User: The target is the XisI protein from an unclassified Alkalinema: MERLEQYRDIITALLAEYAGGEVVQADSEIQTIYDRDRDHYQLVSLGWQGNRRFYSVLMNLDIKNGKVWIQRNETDRLTAQALVERGVRKEDIVLGLQPEYARADTGYSIA
The starting design is an antibody Fv: VH: EVKLVESGGGLVKPGGSLKLSCTASGIPIRFHDLSWVRQIPEKRLEWVASIDIHGTTKYPDSVKGRFTISRDNVRNILYLQMSSLRSEDTALYYCARGSYKTYWGQGTLVTVSS VL: DIVMTQAAFSNPVTLGTSASISCRSTKSVLDSEGYNYLYWYLQKPGQSPQLLIYQGKYLHSGVPDRFSSSGSGTDFTLRISRVEAEDVGVYYCAQTLEVPYTFGGGTKLEIK

Structure prediction before any mutation:
Amino acid sequence: MERLEQYRDIITALLAEYAGGEVVQADSEIQTIYDRDRDHYQLVSLGWQGNRRFYSVLMNLDIKNGKVWIQRNETDRLTAQALVERGVRKEDIVLGLQPEYARADTGYSIA
Amino acid sequence: EVKLVESGGGLVKPGGSLKLSCTASGIPIRFHDLSWVRQIPEKRLEWVASIDIHGTTKYPDSVKGRFTISRDNVRNILYLQMSSLRSEDTALYYCARGSYKTYWGQGTLVTVSS
Amino acid sequence: DIVMTQAAFSNPVTLGTSASISCRSTKSVLDSEGYNYLYWYLQKPGQSPQLLIYQGKYLHSGVPDRFSSSGSGTDFTLRISRVEAEDVGVYYCAQTLEVPYTFGGGTKLEIK
Repeated sequence: MERLEQYRDIITALLAEYAGGEVVQADSEIQTIYDRDRDHYQLVSLGWQGNRRFYSVLMNLDIKNGKVWIQRNETDRLTAQALVERGVRKEDIVLGLQPEYARADTGYSIA
Repeated sequence: EVKLVESGGGLVKPGGSLKLSCTASGIPIRFHDLSWVRQIPEKRLEWVASIDIHGTTKYPDSVKGRFTISRDNVRNILYLQMSSLRSEDTALYYCARGSYKTYWGQGTLVTVSS
Repeated sequence: DIVMTQAAFSNPVTLGTSASISCRSTKSVLDSEGYNYLYWYLQKPGQSPQLLIYQGKYLHSGVPDRFSSSGSGTDFTLRISRVEAEDVGVYYCAQTLEVPYTFGGGTKLEIK
């Protein structure tokens, strides 16, 4: 489906942009993890803080039934707005990190 | 696990200067807006400064021109440079992470008195 | 400036009963896109503030679902069903719609 492939391209380009551009610290990294077959897309931060292991999923986006689900956003990036600006329709965005009752009146889809 | 530790507080005379630091551990701060909020003991919280992920700074009029917020994304440190300090600046200064101020440090005490 | 107003004390509550804490702003905190820039924080004795609810209705991760917030624009209510001893502290509302960002004066929750 052409729109679905466009959404996949938008998501992967967006996460790649979020992952890039800064100085790479020793002992830490930012990973983009894409499963295009099942439509799971993640931005992950991991590394070491002295002798302690650090691993955090910063962002998790899914495509489910033709819609982009924001399942996790542990950043101050305005991901829903960024998706819309890049061509994802507002009715195709779901704030999956919120319970269904909290999605009403946002202008995004409930499901 | 997010941990924010403020330092640099202390006793200073009116008109003096002080630089506060907030060292963050865990997720790189380049992904987050950062803030300073102060609290007079047993009294209200007062927002003091913010810096967003793009480096844009904001201040209330009460500190504008005297305080400067900055960030070092490589060292994972947030700063507050304070100058022309007044007695009403006496407070416990917290750093906070996120546009919602999701995580807060323990605070560092600044006392301005003659 | 948007002034955020809270009563300094809640009515004392018995453990296991419900409590409500009101917050009123002098100007609507609702933006043009329908978001309320209203936040609730709890400061437990001797601790830093912690986020409970953001944008006037969304529960922060790890906060018990007995906490909720209702209202829009200028009037907001934080509700705590089945109050527990660990809920003791000062509850602050705050807005970030306009600079200067402002906090309410805090409402101390007291157990009877």
How does it sit on the target?

Expert: All structures and outcomes here come from computation, with nothing measured. Numbering runs sequentially along each chain, without an antibody scheme.

In CDR-H1, heavy-chain F31 nestles against target I30, L43, L58 and T75, while heavy-chain I27 lies on target S56 and L58. The backbones of heavy-chain F31, D33 and S99 hydrogen-bond to target D76, and heavy-chain I53 rests on target D76 and R77. The heavy-chain framework reaches target Q25 and Q49, and the light chain meets target Q98 and A102.

User: What happens with heavy-chain I27->L and S99->Y plus light-chain Y58->E?

Expert: Predicted affinity is far lower. In the parent, heavy-chain I27 contacts target S56 and L58, heavy-chain S99 in CDR-H3 bonds to target D76, and light-chain Y58 in CDR-L2 lies against target Q98 and A102. The candidate has no reliable placement, so no single mutation can be blamed.

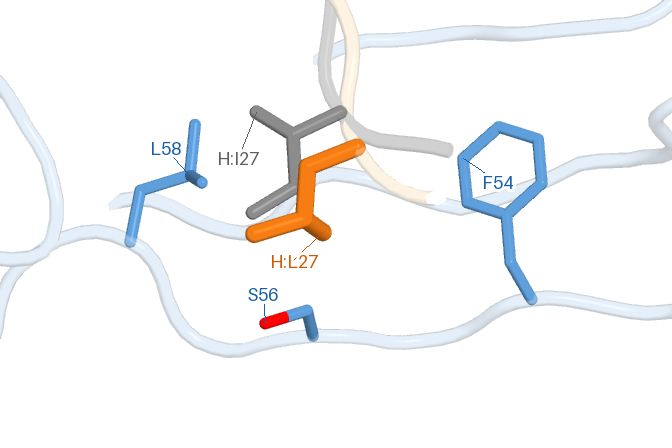
Heavy-chain I27->L near target F54, S56 and L58, with the old side chain gray, the new one orange and target residues blue. Here and below, any dashes link polar atoms that lie close in one sampled model; the text goes by what most predictions agree on, which may be fewer bonds.

User: What about heavy-chain R30->D, F31->I and D33->N, all in CDR-H1?

Expert: This candidate is much less likely to bind, by the model. The mutations remove like-charge pairings between heavy-chain R30 and target R77, and between heavy-chain D33 and target D76. They also remove the well-packed ring of heavy-chain F31, which may outweigh any electrostatic relief, though the modelled complex is too uncertain to tell.

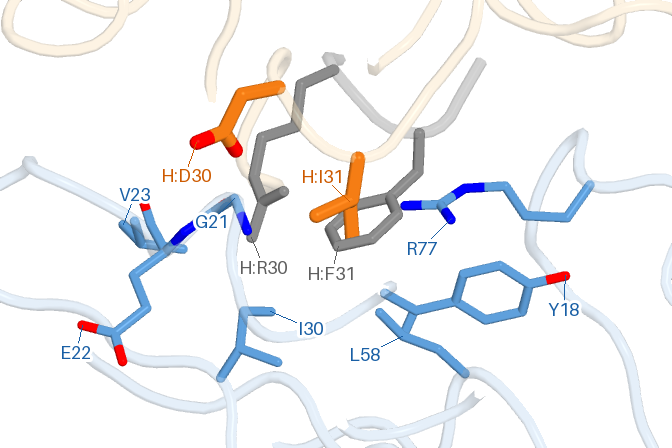
Heavy-chain F31->I and R30->D, with target Y18, E22, I30, L58 and R77.

User: And heavy-chain H32->F, H54->Y and S99->K?

Expert: The modelled interface improves, and this candidate becomes the parent. Heavy-chain position 32 trades a hydrogen bond to the backbone of target E74 for packing against target T75. Heavy-chain K99 loses serine's side-chain bond to target D76 but keeps the backbone bond and lies against that aspartate, where a positive charge plausibly helps. Heavy-chain position 54, in CDR-H2, makes no lasting contact before or after. The credit cannot be divided among them.

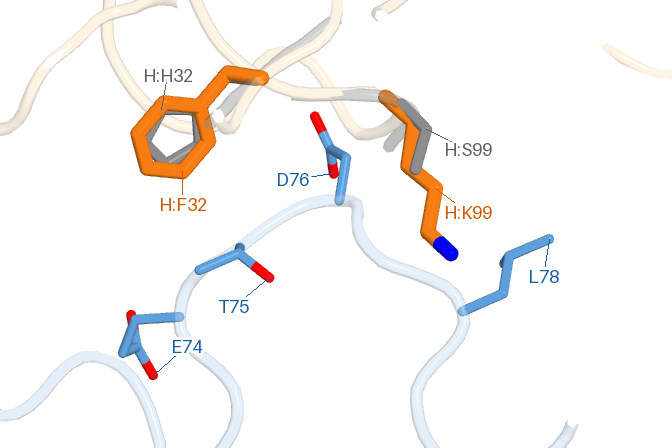
Heavy-chain H32->F and S99->K beside target E74, T75, D76 and L78.

User: What does light-chain E33->K do?

Expert: Predicted affinity is about the same, and the parent stays. This CDR-L1 position has no persistent target contact with either charge. Elsewhere, heavy-chain R30 loses a hydrogen bond to the backbone of target G20, at no evident cost.

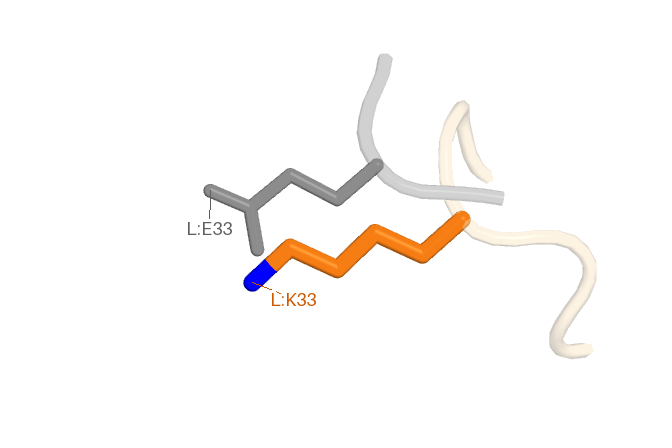
Light-chain E33->K, with no target residue close enough to draw.

User: And light-chain V29->L, in the same loop?

Expert: The calculation is essentially indifferent, so the mutation is not kept. Neither valine nor the slightly larger leucine engages the target steadily, which probably explains why the swap matters so little.

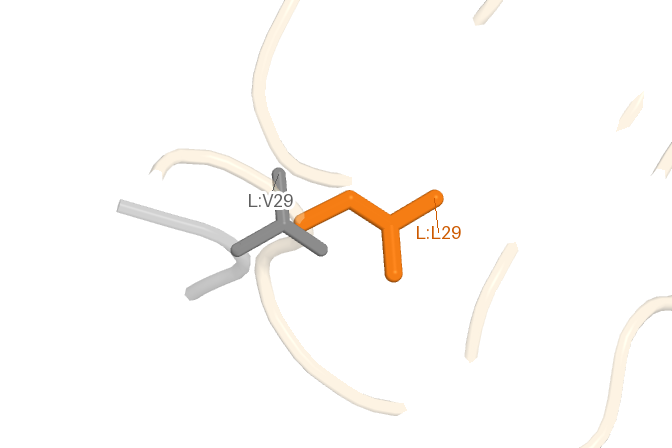
Light-chain V29->L, with no target residue in drawing range.

User: How about heavy-chain F32->R and G98->Y with light-chain Y35->L?

Expert: That combination is strongly disfavored by the calculation. In the parent, heavy-chain F32 rests on target T75, heavy-chain G98 grazes target D76, and light-chain Y35 grazes target T106. Losing the phenyl ring or crowding the glycine site could be responsible, but the candidate yields no dependable arrangement to inspect.

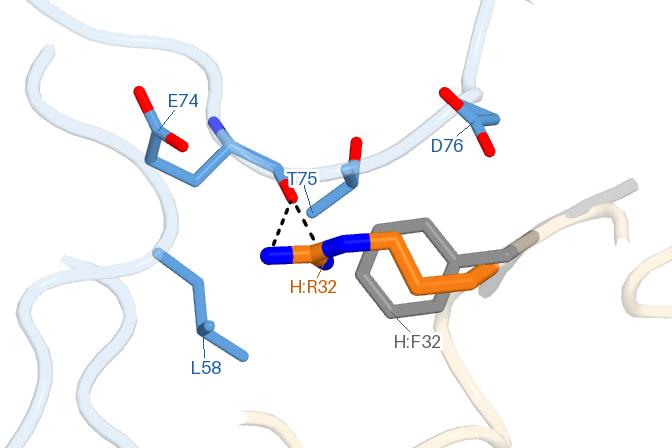
Heavy-chain F32->R among target L58, E74, T75 and D76.

User: What does heavy-chain F31->I do alone?

Expert: Predicted affinity is lower. Isoleucine keeps the contacts with target Y18 and T75 and the backbone bond to target D76, but no longer reaches target L43 and L58. The binder shifts, and heavy-chain S25 and R30 lose hydrogen bonds. A shorter, branched side chain apparently fills this hydrophobic patch less well than the ring.

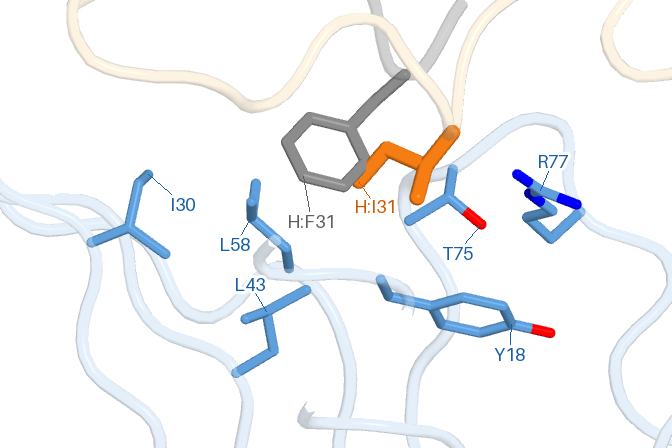
Heavy-chain F31->I facing target Y18, I30, L43, L58 and T75.

User: What about heavy-chain G26->M, F31->S and I53->M?

Expert: The modelled interface deteriorates sharply. Heavy-chain M26 gains packing against target F54 and a backbone bond to target S45, and heavy-chain M53 stays on target D76 and R77. Heavy-chain S31 bonds to target R77 but gives up target Y18, L43 and L58. That lost hydrophobic packing is the likeliest cause, although the other mutations may contribute.

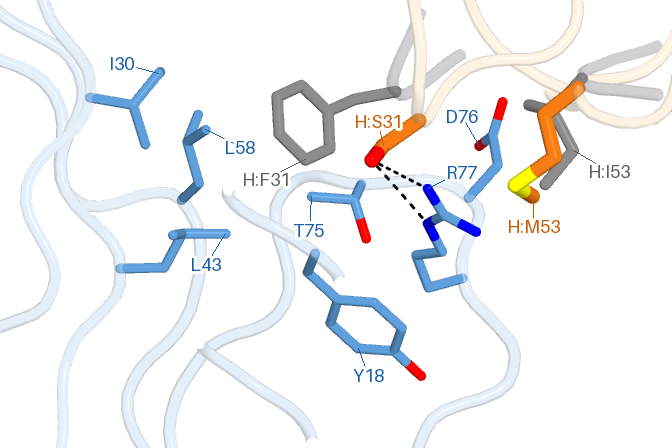
Heavy-chain F31->S and I53->M, with target Y18, L43, L58, D76 and R77.

User: And heavy-chain I27->Y and F32->H with light-chain Y58->H?

Expert: By the model, this candidate is less likely to bind. Heavy-chain Y27 keeps target L58 and adds target S56, heavy-chain H32 still meets target T75, and light-chain H58 brushes target Q98 and A102, where the parent's tyrosine has no stable contact. Heavy-chain R30 loses its bond to target G20, but that also happens harmlessly with light-chain E33->K. The contacts leave the decline unexplained.

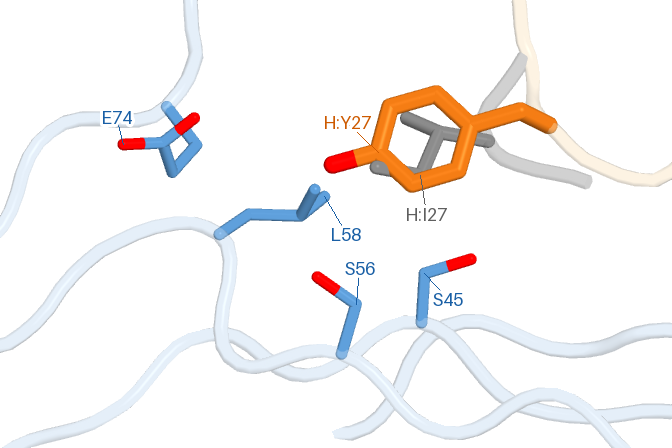
Heavy-chain I27->Y near target S45, S56, L58 and E74.

User: What comes of heavy-chain R30->Q, I53->T and T57->I?

Expert: Predicted affinity is higher, making this the new parent. Heavy-chain Q30 gives up arginine's bonds to the backbones of target Y18 and G20, but removes a positive charge beside target R77 and bonds to that residue through its own backbone. Heavy-chain T53 retains the old packing and adds a hydrogen bond to target R77, which heavy-chain F31 now also contacts. Heavy-chain position 57 stays unengaged. Better accommodation of target R77 is a reasonable explanation, though no mutation is isolated.

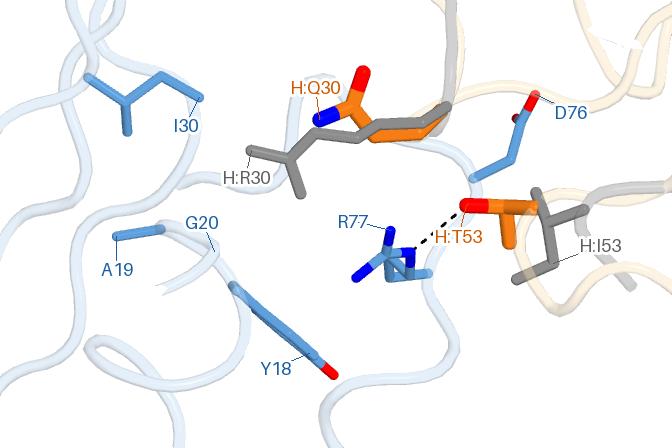
Heavy-chain R30->Q and I53->T around target Y18, G20, D76 and R77.

User: How do heavy-chain P28->T, F31->W and Y54->F fare?

Expert: The calculation heavily disfavors them. In the parent, heavy-chain P28 lies on target I30, heavy-chain F31 fills the hydrophobic patch, and heavy-chain Y54 now contacts target R77 and bonds to the backbone of target L78. The mutations could loosen the loop, overfill the patch and remove a useful hydroxyl, but without a trustworthy pose these remain guesses.

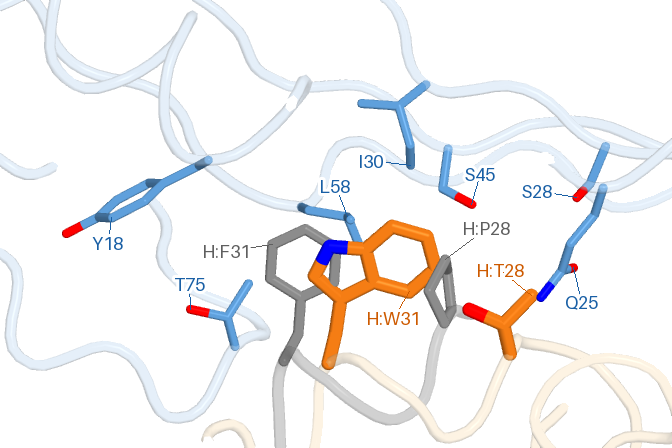
Heavy-chain F31->W and P28->T, with target Y18, I30, S45, L58 and T75.

User: And heavy-chain T53->I and K99->I with light-chain E33->D?

Expert: Predicted affinity falls a long way. Heavy-chain I53 keeps its packing but cannot hydrogen-bond to target R77. Heavy-chain Q30 and F31 also lose their hold on that arginine, and heavy-chain Y54 loses its bond to target L78. Heavy-chain I99 keeps lysine's contacts without its charge, and light-chain D33 stays unengaged. The disrupted network around target R77 seems important, though the lost charge may matter too.

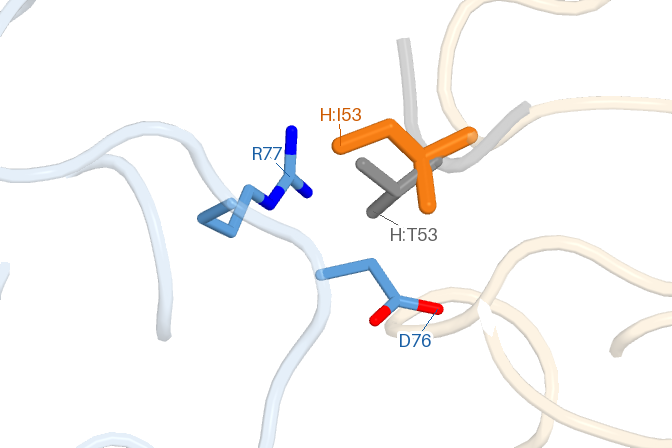
Heavy-chain T53->I beside target D76 and R77.

User: What about heavy-chain I27->W by itself?

Expert: It is favored by the calculation and is carried forward. Isoleucine lies against target S56 and L58, whereas tryptophan has no steady target contact, so direct packing does not explain the gain. Hydrogen bonds to target Q49 move from heavy-chain A24 and G26 to heavy-chain E1 and S25, suggesting that the larger ring acts by rearranging its neighbors.

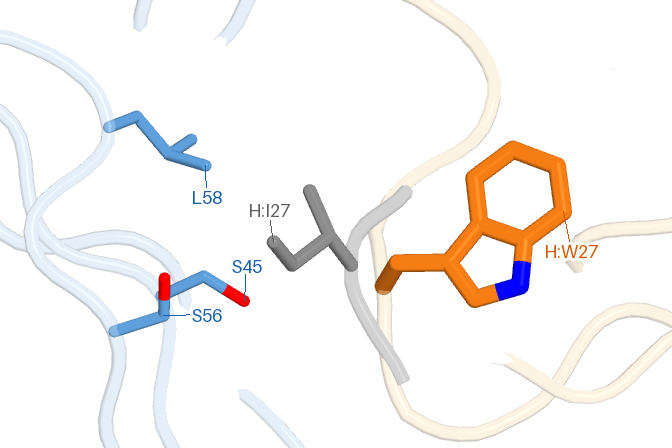
Heavy-chain I27->W with target S45, S56 and L58.

User: And heavy-chain K99->R?

Expert: The candidate is about as likely to bind as the parent, by the model, so lysine stays. Arginine keeps the backbone bond to target D76, adding packing and a bond to that residue's backbone. Both side chains are long and positive, and the extra contacts bring no clear predicted benefit.

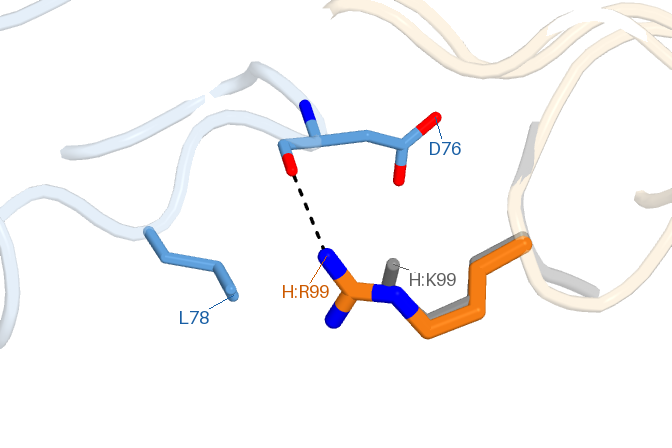
Heavy-chain K99->R near target D76 and L78.

User: What happens with heavy-chain G26->W, T53->E and Y54->L?

Expert: The modelled interface deteriorates greatly. Heavy-chain W26 leans on target F54, which glycine only skims, but heavy-chain E1 and S25 lose backbone bonds to target Q49, and the salt bridge from heavy-chain E1 to target R52 disappears. Heavy-chain E53 lacks threonine's bond to target R77 despite its complementary charge, and heavy-chain L54 lets go of target R77 and L78. Either set of losses could be responsible.

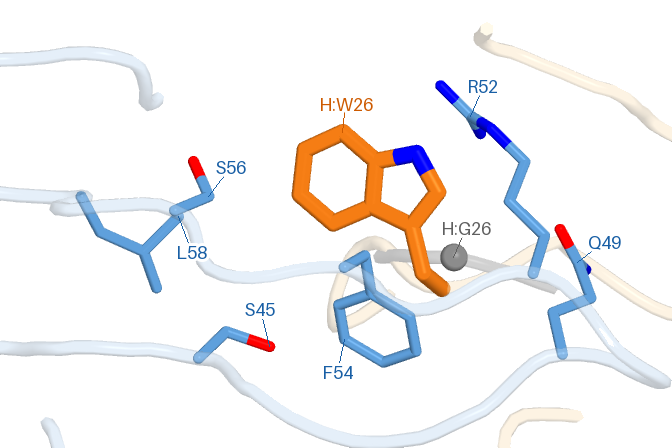
Heavy-chain G26->W among target S45, Q49, R52 and F54.

User: What does heavy-chain G98->R do?

Expert: Predicted affinity is lower, and the parent stays. Like glycine, arginine at this CDR-H3 position only grazes target D76, forming no salt bridge. The binder shifts, bringing heavy-chain K99 against target D76 but breaking the salt bridge between heavy-chain E1 and target R52. There may be little room for a large side chain here.

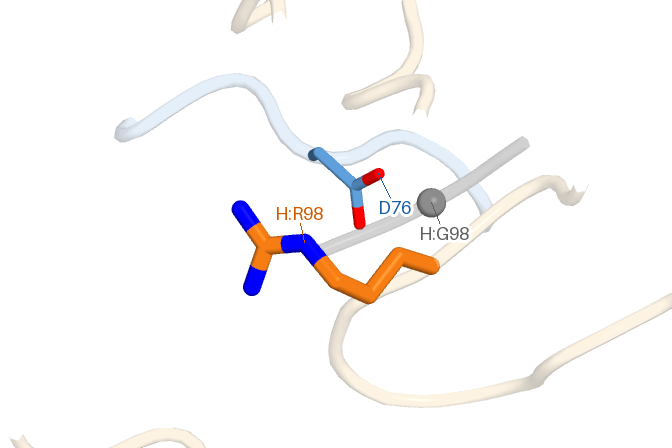
Heavy-chain G98->R beside target D76.

User: Which design is best overall, and what does this target want?

Expert: The best carries heavy-chain I27->W, R30->Q, H32->F, I53->T, H54->Y, T57->I and S99->K, with the light chain unchanged. Its predicted affinity is far higher than the starting design's, and its interface is modelled with confidence.
Its sequence is: VH: EVKLVESGGGLVKPGGSLKLSCTASGWPIQFFDLSWVRQIPEKRLEWVASIDTYGTIKYPDSVKGRFTISRDNVRNILYLQMSSLRSEDTALYYCARGKYKTYWGQGTLVTVSS VL: DIVMTQAAFSNPVTLGTSASISCRSTKSVLDSEGYNYLYWYLQKPGQSPQLLIYQGKYLHSGVPDRFSSSGSGTDFTLRISRVEAEDVGVYYCAQTLEVPYTFGGGTKLEIK

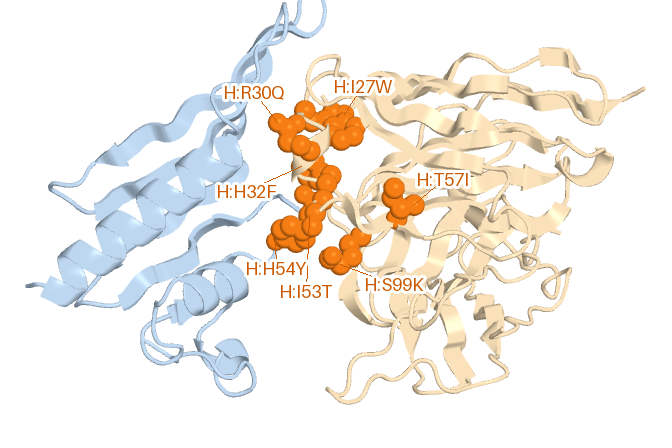
The whole final complex, with the target pale blue, the binder pale orange and side chains that differ from the start as orange spheres.

The predictions favor an interface carried by the heavy chain. Its center is the phenyl ring of heavy-chain F31 against target Y18, I30, L43 and L58, with heavy-chain P28 and F32 packing alongside. Around target R77 and L78, they favor neutral hydrogen-bonding residues, namely heavy-chain Q30, T53 and Y54, though these are only changed in combinations. Target D76 takes backbone bonds from heavy-chain F31, D33 and K99, and arginine serves about as well as that lysine. Tryptophan is preferred at heavy-chain position 27, perhaps because it helps the framework engage target Q49.

The predictions disfavor isoleucine at heavy-chain position 31 and arginine at heavy-chain position 98. Less directly, they argue against other replacements of heavy-chain F31, bulk at heavy-chain G26, and removing the hydroxyls of heavy-chain T53 and Y54.